Side-chain swaps in a nanobody against a Bacteroidota aldehyde-activating protein

Target, the aldehyde-activating protein or possibly one domain of it: MNLEKCKCQNLPIDYSNFDSENFVGIDKTNGRFGEVTIRHCKNCNSFWIRYFVEYESFSESGRWFTGIIKENDIKEITPENSVEYIRSLDWYFYGGSYFRTTGKKGHGRVRVDL

Starting nanobody: QVQLVESGGGSAQPGGSLRLSCAVSGSTSGIRRMGWFRQAPGKQRELVARIFVAGNVENYADSVKGRFTISRDNGWNTVYLQSNSLKPEDSAVYYCNVLRQDQPESEEYLYWGQGTQVTVSS

A model of the two together, with the target as the first chain:
């Protein structure tokens, strides 16, 4: 167990910890067009899945979810399974105008729908 | 912090074409989406077309698919809407929209232009 956490796990999330962000795709489930990316932390070499949804027609509808991808799971992630993947993690970070926070730790249900 | 100026609207005959432009200025770093919406009198504003900057993915309303094309310049300073095979039903005020975030986890900001009128004669 690593008792020293990487600073990429500090809130609010510091974008400068990440040296790449690869696009996985758009999750069209329920018409939400969630943007799915995978980021790499340059400090600890962890990979982070990120899910972002926003509805341009509604104010304060933006929300994001991000968590550390386990071991060799990167190849298994698709836009359509990404919400369930994040739900399965021991924890994830979430935030955005919908939740009125720049970041909190969560677990379980990933609230991507309005 | 972001200003959007639409241009290229005007009158067209059915079957004609118009090219709309949206100039984007101000704090343009962190743009995540660009798009076009429209609003006809007595109707709600509706999506026409948008680009998701990540992956450069285009999305169109069913009513314009195959007739309209969204595009942008390399620097994301201008977004375009090429509107072909125009119909009277396309008459509306067209709005440019930009979604911006300082960082992917920060607050999102939505910016709207003032709109440009498109009128297709019946």

Residues are numbered sequentially along each chain, without an antibody scheme. The site spans a hydrophobic patch (target F23, I26, F33) facing CDR2, an acidic stretch (target E35, E54, E56) facing binder R33 and R50, and a mixed surface (target I13, Y15, R39, R50, F52, W64) facing CDR3. All structures and binding effects here come from computation, not experiment. Each mutant is compared with its parent, the best design up to that point, and every swap is in the binder.

Mutant 1. L99H replaces a CDR3 leucine that rests against target F52 and E54. Predicted affinity decreases. Histidine keeps the target F52 contact and hydrogen-bonds to E54, but binder V57, Q101 and E108 each lose a contact. A polar ring may fit this spot less well than an aliphatic chain.

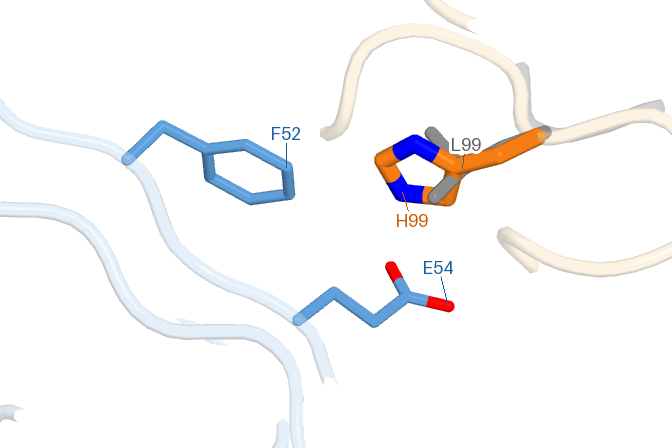
L99H beside target F52 and E54, with the old side chain gray, the new one orange and target residues blue. Throughout, dashed lines are the polar contacts of just the one model drawn; the discussion ignores those that don't recur across predictions.

Mutant 2. V57F/N59L/E108Y changes the CDR2 residues touching target F23/I26 and F33, and a CDR3 glutamate that hydrogen-bonds to target G62 and S97. It scores far below the parent. No reliable binding mode emerges, so the loss cannot be traced to any one swap.

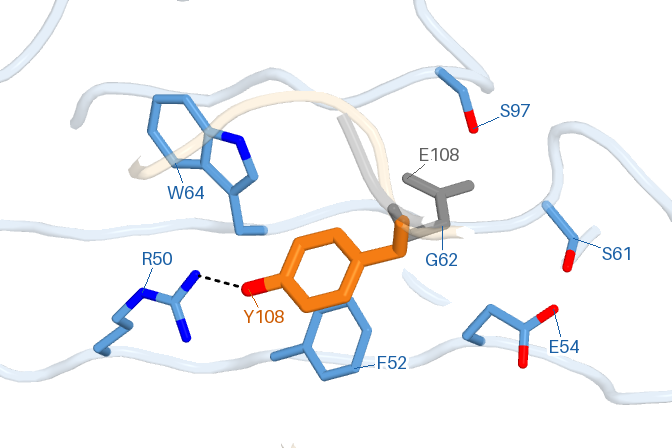
E108Y with target R50, F52, E54, G62 and S97.

Mutant 3. L99I alters the branching of the leucine lying on target F52 and E54. Predicted affinity increases, and I99 is carried forward. Isoleucine touches target E54 and E56, while binder R32 gains contact with target F52 and binder R33 packs against E56. Branching nearer the backbone may let these neighbors settle closer.

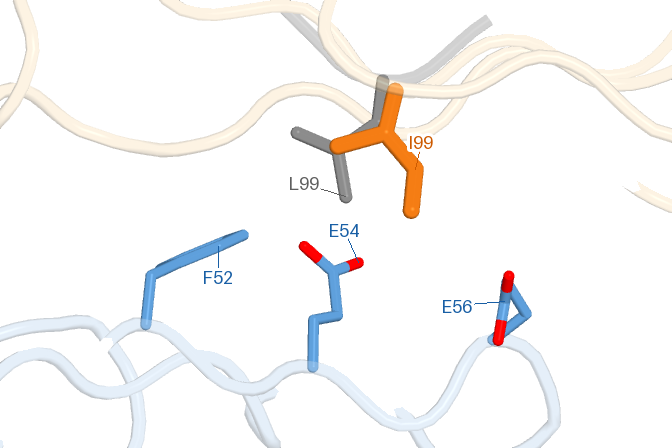
L99I with target F52, E54 and E56.

Mutant 4. N97M/E107Q changes an asparagine that only grazes target E56 and a glutamate with no lasting target contact. The mutant scores far above the parent and replaces it. M97 now lies against E56, which binder I99 leaves, and Q107 still has no steady partner. Fuller packing and one less negative charge near an acidic site could both help, but neither swap is tested alone.

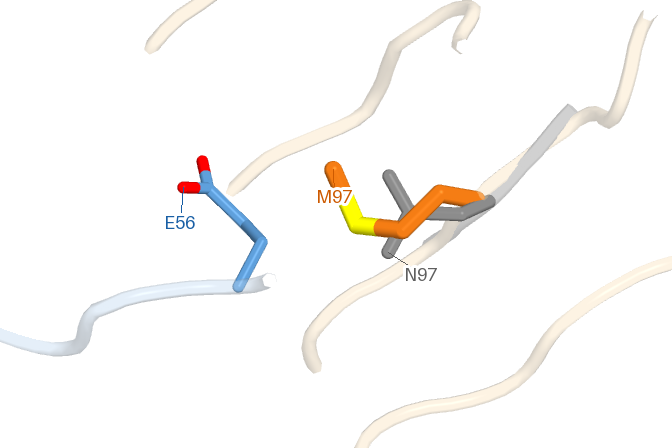
N97M beside target E56.

Mutant 5. I99Y/Q101F puts aromatic rings in place of residues touching target E54 and F52, respectively. Predicted affinity decreases sharply. Y99 contacts both of those residues, and F101 reaches target W64. The contacts do not explain the loss, though two large rings may crowd CDR3.

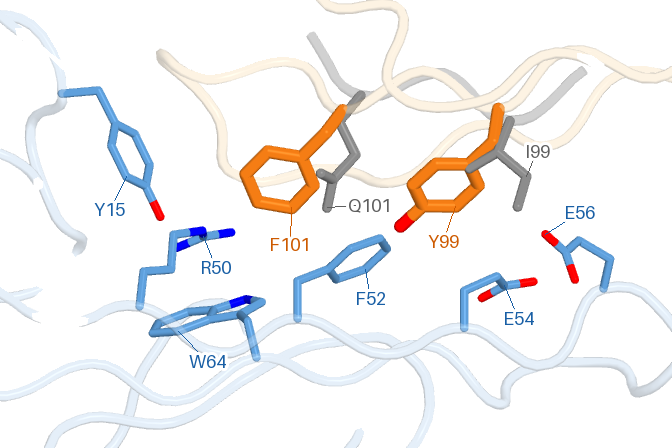
I99Y/Q101F with target F52, E54 and W64.

Mutant 6. Q101D shortens and charges the glutamine resting on target F52. It scores below the parent. D101 keeps that contact and forms a salt bridge with target R50, but binder V57 leaves target I26 and binder E108 loses target G62 and S97. The ion pair apparently fails to repay those losses and the cost of stripping water from a carboxylate.

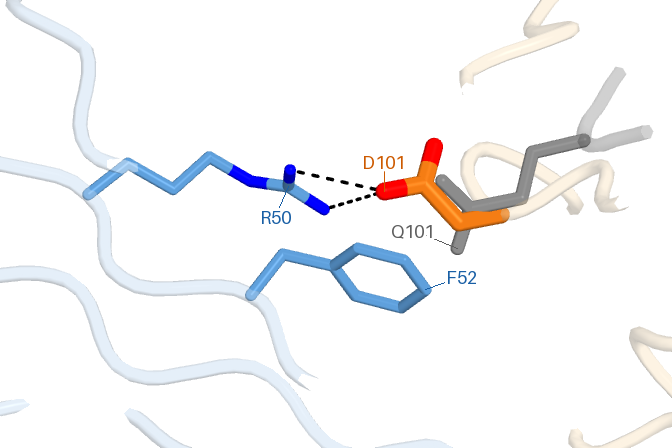
Q101D with target R50 and F52.

Mutant 7. N59M lengthens the CDR2 residue that meets target F33. The result is a large decrease in predicted affinity. Methionine still touches F33, but binder R50 no longer does, and binder V57 loses target I26. The longer chain may displace its neighbors from the hydrophobic patch.

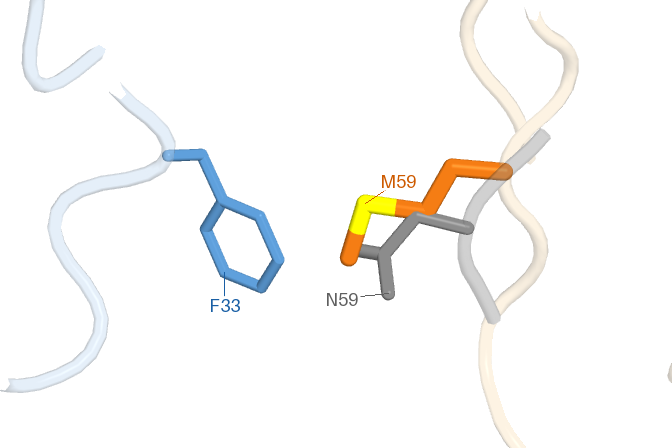
N59M beside target F33.

Mutant 8. F52T removes the CDR2 ring that lies across target I26, F33 and E35. This single swap scores far below the parent, and the complex cannot be modelled with confidence. Threonine is probably too small to span that surface, which suggests that binder F52 is an anchor.

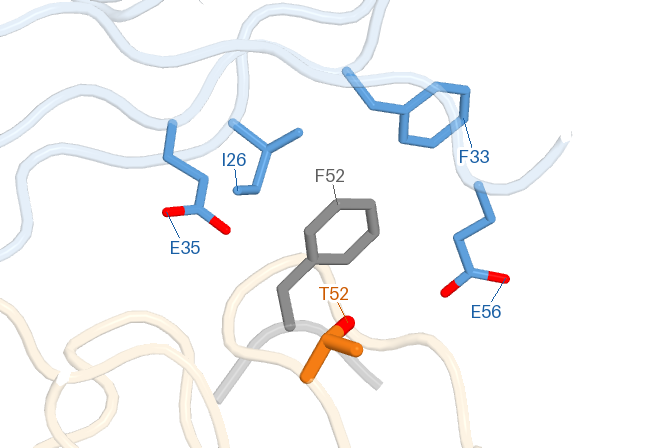
Binder F52T with target I26, F33 and E35.

Mutant 9. I99M/E105I replaces the isoleucine on target E54 and a glutamate that touches target I13 and W64 and pairs with target R39 and R50. Predicted affinity decreases. M99 contacts target F52 and E54, while I105 touches only target T102. The lost salt bridges, the lost branching at 99 or both may be responsible.

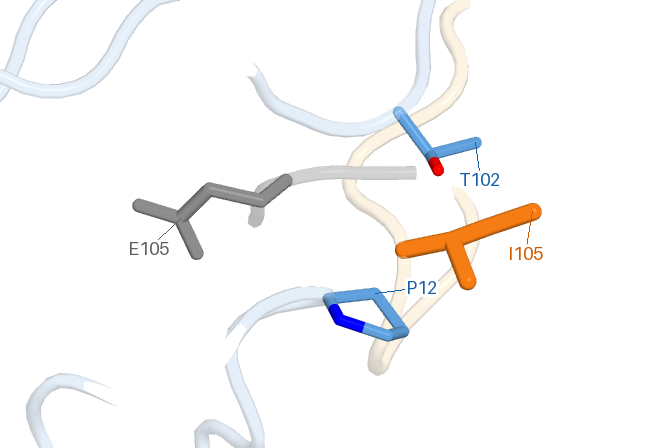
E105I with target P12 and T102, the old binder overlaid on the new pose.

Mutant 10. R32K/A54S/I99L changes a CDR1 arginine here only brushing target E35, an alanine on target F23 and the isoleucine on target E54. The parent scores above this mutant. S54 keeps its contact, and K32 and L99 both touch target F52, with the lysine near the like charge of target R50. Undoing the favorable swap of mutant 3 plausibly contributes.

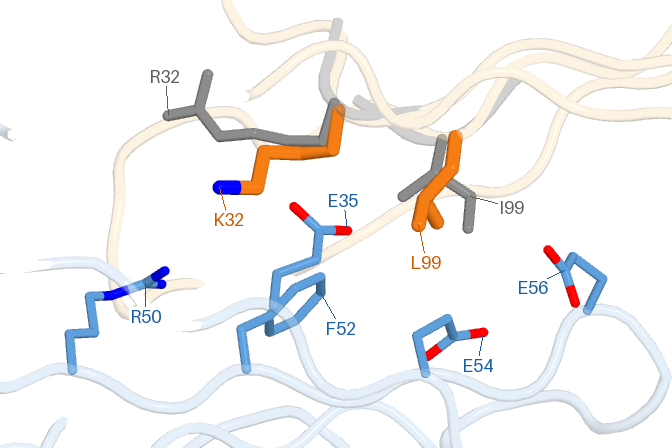
R32K/I99L with target E35, R50, F52 and E54.

Mutant 11. F52R/S106D introduces charges at the ring covering target I26, F33 and E35 and at a serine in faint contact with target Y15 and W64. Predicted affinity decreases steeply, and no dependable pose is found. Losing the ring could suffice, as in mutant 8, but the aspartate's effect is unresolved.

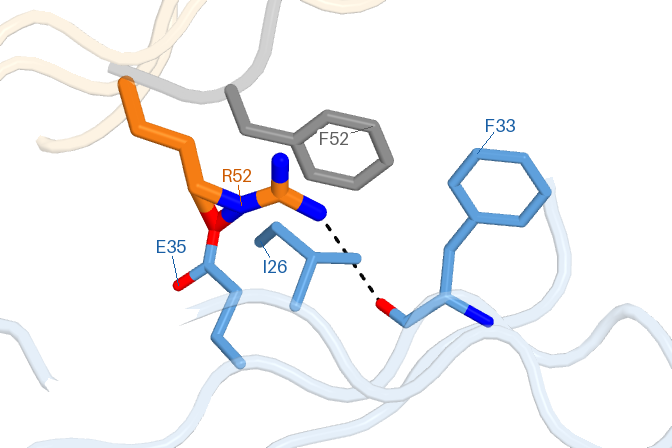
Binder F52R with target I26, F33 and E35.

Mutant 12. V57I/Q103R/E105L changes the valine on target F23 and I26, the glutamine on target Y15 and the glutamate paired with target R39 and R50. It scores above the parent, and all three swaps are retained. I57 touches F23 but not I26, R103 adds a hydrogen bond to Y15, and L105 meets target P12. CDR3 appears to reseat, with new hydrogen bonds from binder Q101 to target R39 and between the backbones of binder P104 and target Y15. These may offset the lost salt bridges, though no swap can take sole credit.

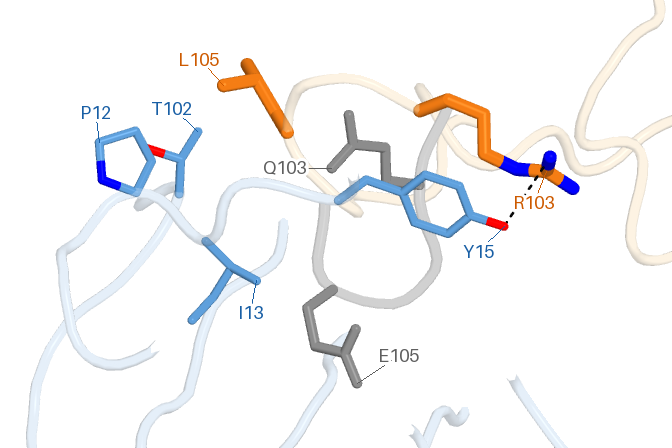
Q103R/E105L with target P12, I13, Y15 and T102, the old binder overlaid on the new pose.

Mutant 13. I99V trims one carbon from the side chain now touching target F52 and E54. Predicted affinity is essentially unchanged, and the parent keeps I99. Valine retains only the target F52 contact. Like isoleucine, it branches at the β-carbon, so shape may matter more here than reach.

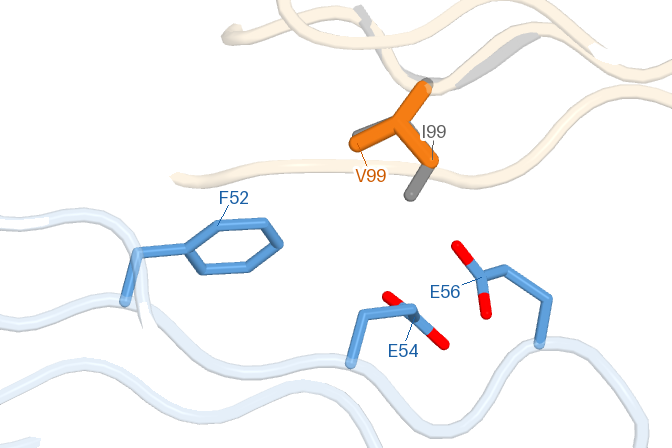
I99V with target F52, E54 and E56.

Mutant 14. R33N/L105F/L110Y replaces the arginine bridging target E35 and E56, along with leucines on target P12 and on target E54/E56. It scores far below the parent. F105 adds contact with target D14 and Y110 hydrogen-bonds to target E54 and G62, but N33 makes no stable contact. Loss of the arginine's salt bridges is a likely cause, although it is not isolated.

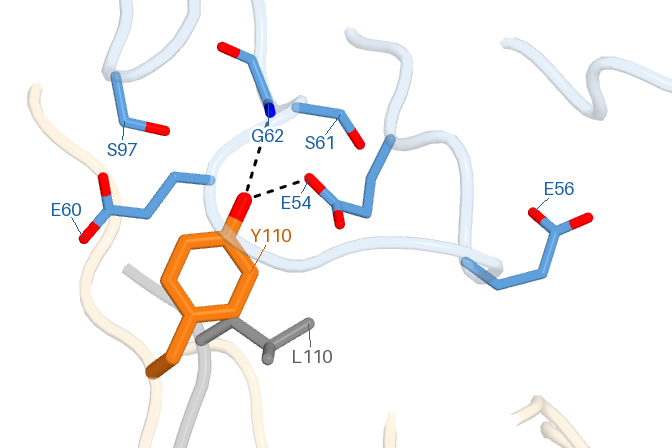
L110Y with target E54, E56, E60 and G62.

Mutant 15. R32L/I99L changes an arginine that now pairs with target E21 and E35, while lying near target R39 and R50, and the isoleucine on target F52 and E54. Predicted affinity decreases. Both leucines touch target F52, but the salt bridges are gone, as are the hydrogen bonds from binder Q101 to target R39 and binder P104 to target Y15. Either swap could account for the decline.

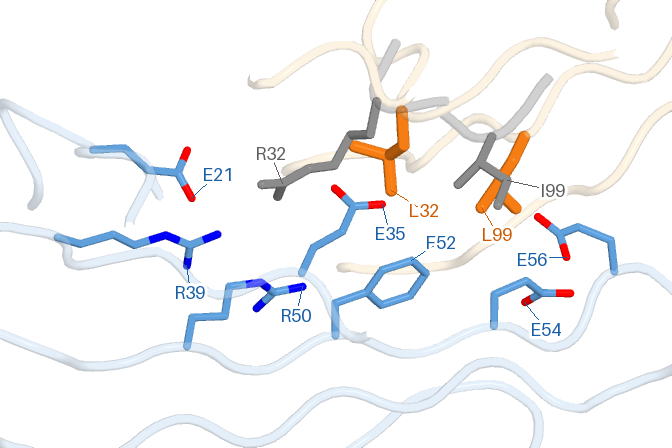
R32L/I99L with target E21, E35, F52 and E54.

Mutant 16. F52T/Q107R/E108W alters the CDR2 ring on target I26, F33 and E35, a glutamine now hydrogen-bonded to target W64 and G96, and a glutamate now paired with target R50. The mutant scores far below the parent, and its placement is uncertain. F52T alone had that effect earlier, so little is learned about the other swaps.

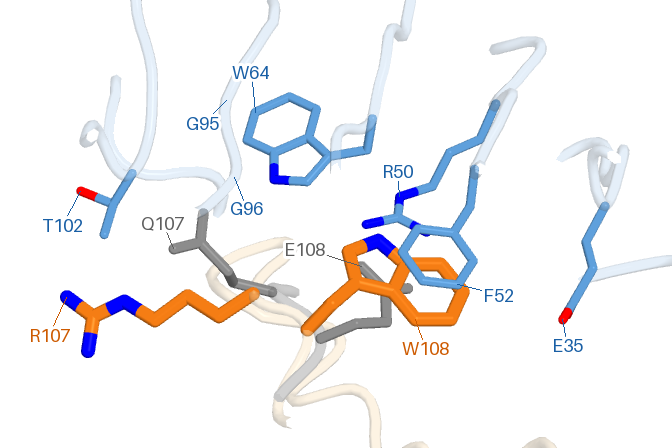
Q107R/E108W with target R50, W64 and G96, the mutant overlaid on the earlier pose.

Mutant 17. R103V shortens the arginine that both lies against and hydrogen-bonds to target Y15. Predicted affinity decreases. Valine still touches the tyrosine but cannot supply the hydrogen bond, which suggests that a long, polar side chain is useful here.

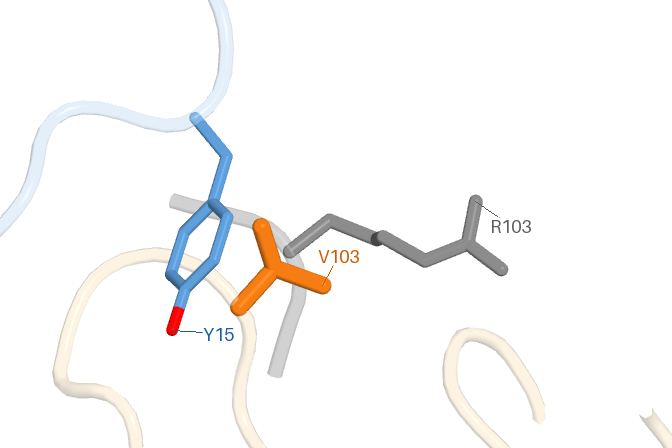
R103V beside target Y15.

Mutant 18. N59R/I99K/L105A changes the residues touching target F33, target F52/E54 and target P12, respectively. It scores far below the parent and yields no trustworthy pose. Placing charges against aromatic surfaces while shrinking a hydrophobic contact may be costly, but the effects cannot be separated.

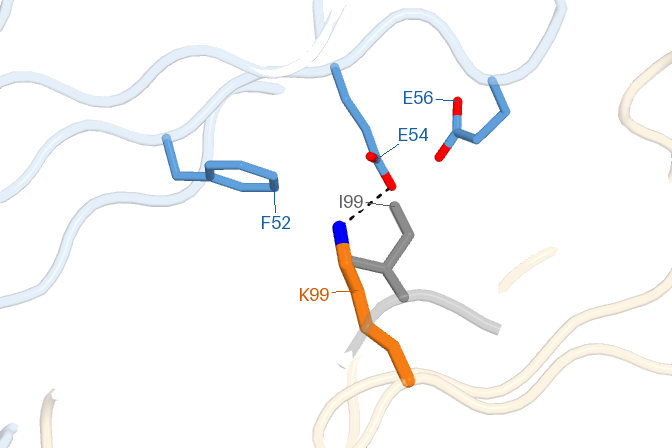
I99K with target F52, E54 and E56.

The best design overall is mutant 12, which carries V57I/N97M/L99I/Q103R/E105L/E107Q. It scores far above the starting nanobody, and its interface is modelled with confidence.

Final nanobody: QVQLVESGGGSAQPGGSLRLSCAVSGSTSGIRRMGWFRQAPGKQRELVARIFVAGNIENYADSVKGRFTISRDNGWNTVYLQSNSLKPEDSAVYYCMVIRQDRPLSQEYLYWGQGTQVTVSS

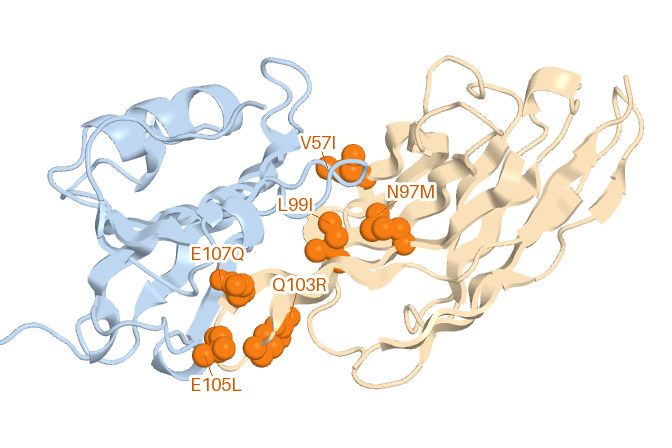
The final complex, with the target pale blue, the binder pale orange and side chains that differ from the start as orange spheres.

For this target, the predictions favor an aromatic ring at binder position 52 over target I26 and F33, with the compact N59 nearby. At the acidic stretch they favor binder R33 and R50, and probably R32, as salt-bridge partners. Binder position 99 does best with a β-branched aliphatic residue, isoleucine or valine, and position 103 with an arginine that can hydrogen-bond to target Y15. Binder M97 against target E56 and the neutral Q107 are favored as a pair, while I57 and L105 are supported only in combination with R103.

The predictions argue against removing the ring at binder 52, and against methionine at 59, histidine at 99 or aspartate at 101. Larger or charged residues at 99 also fare poorly, though only in combined swaps. A new hydrogen bond or salt bridge does not by itself increase predicted affinity, particularly when neighboring contacts are lost.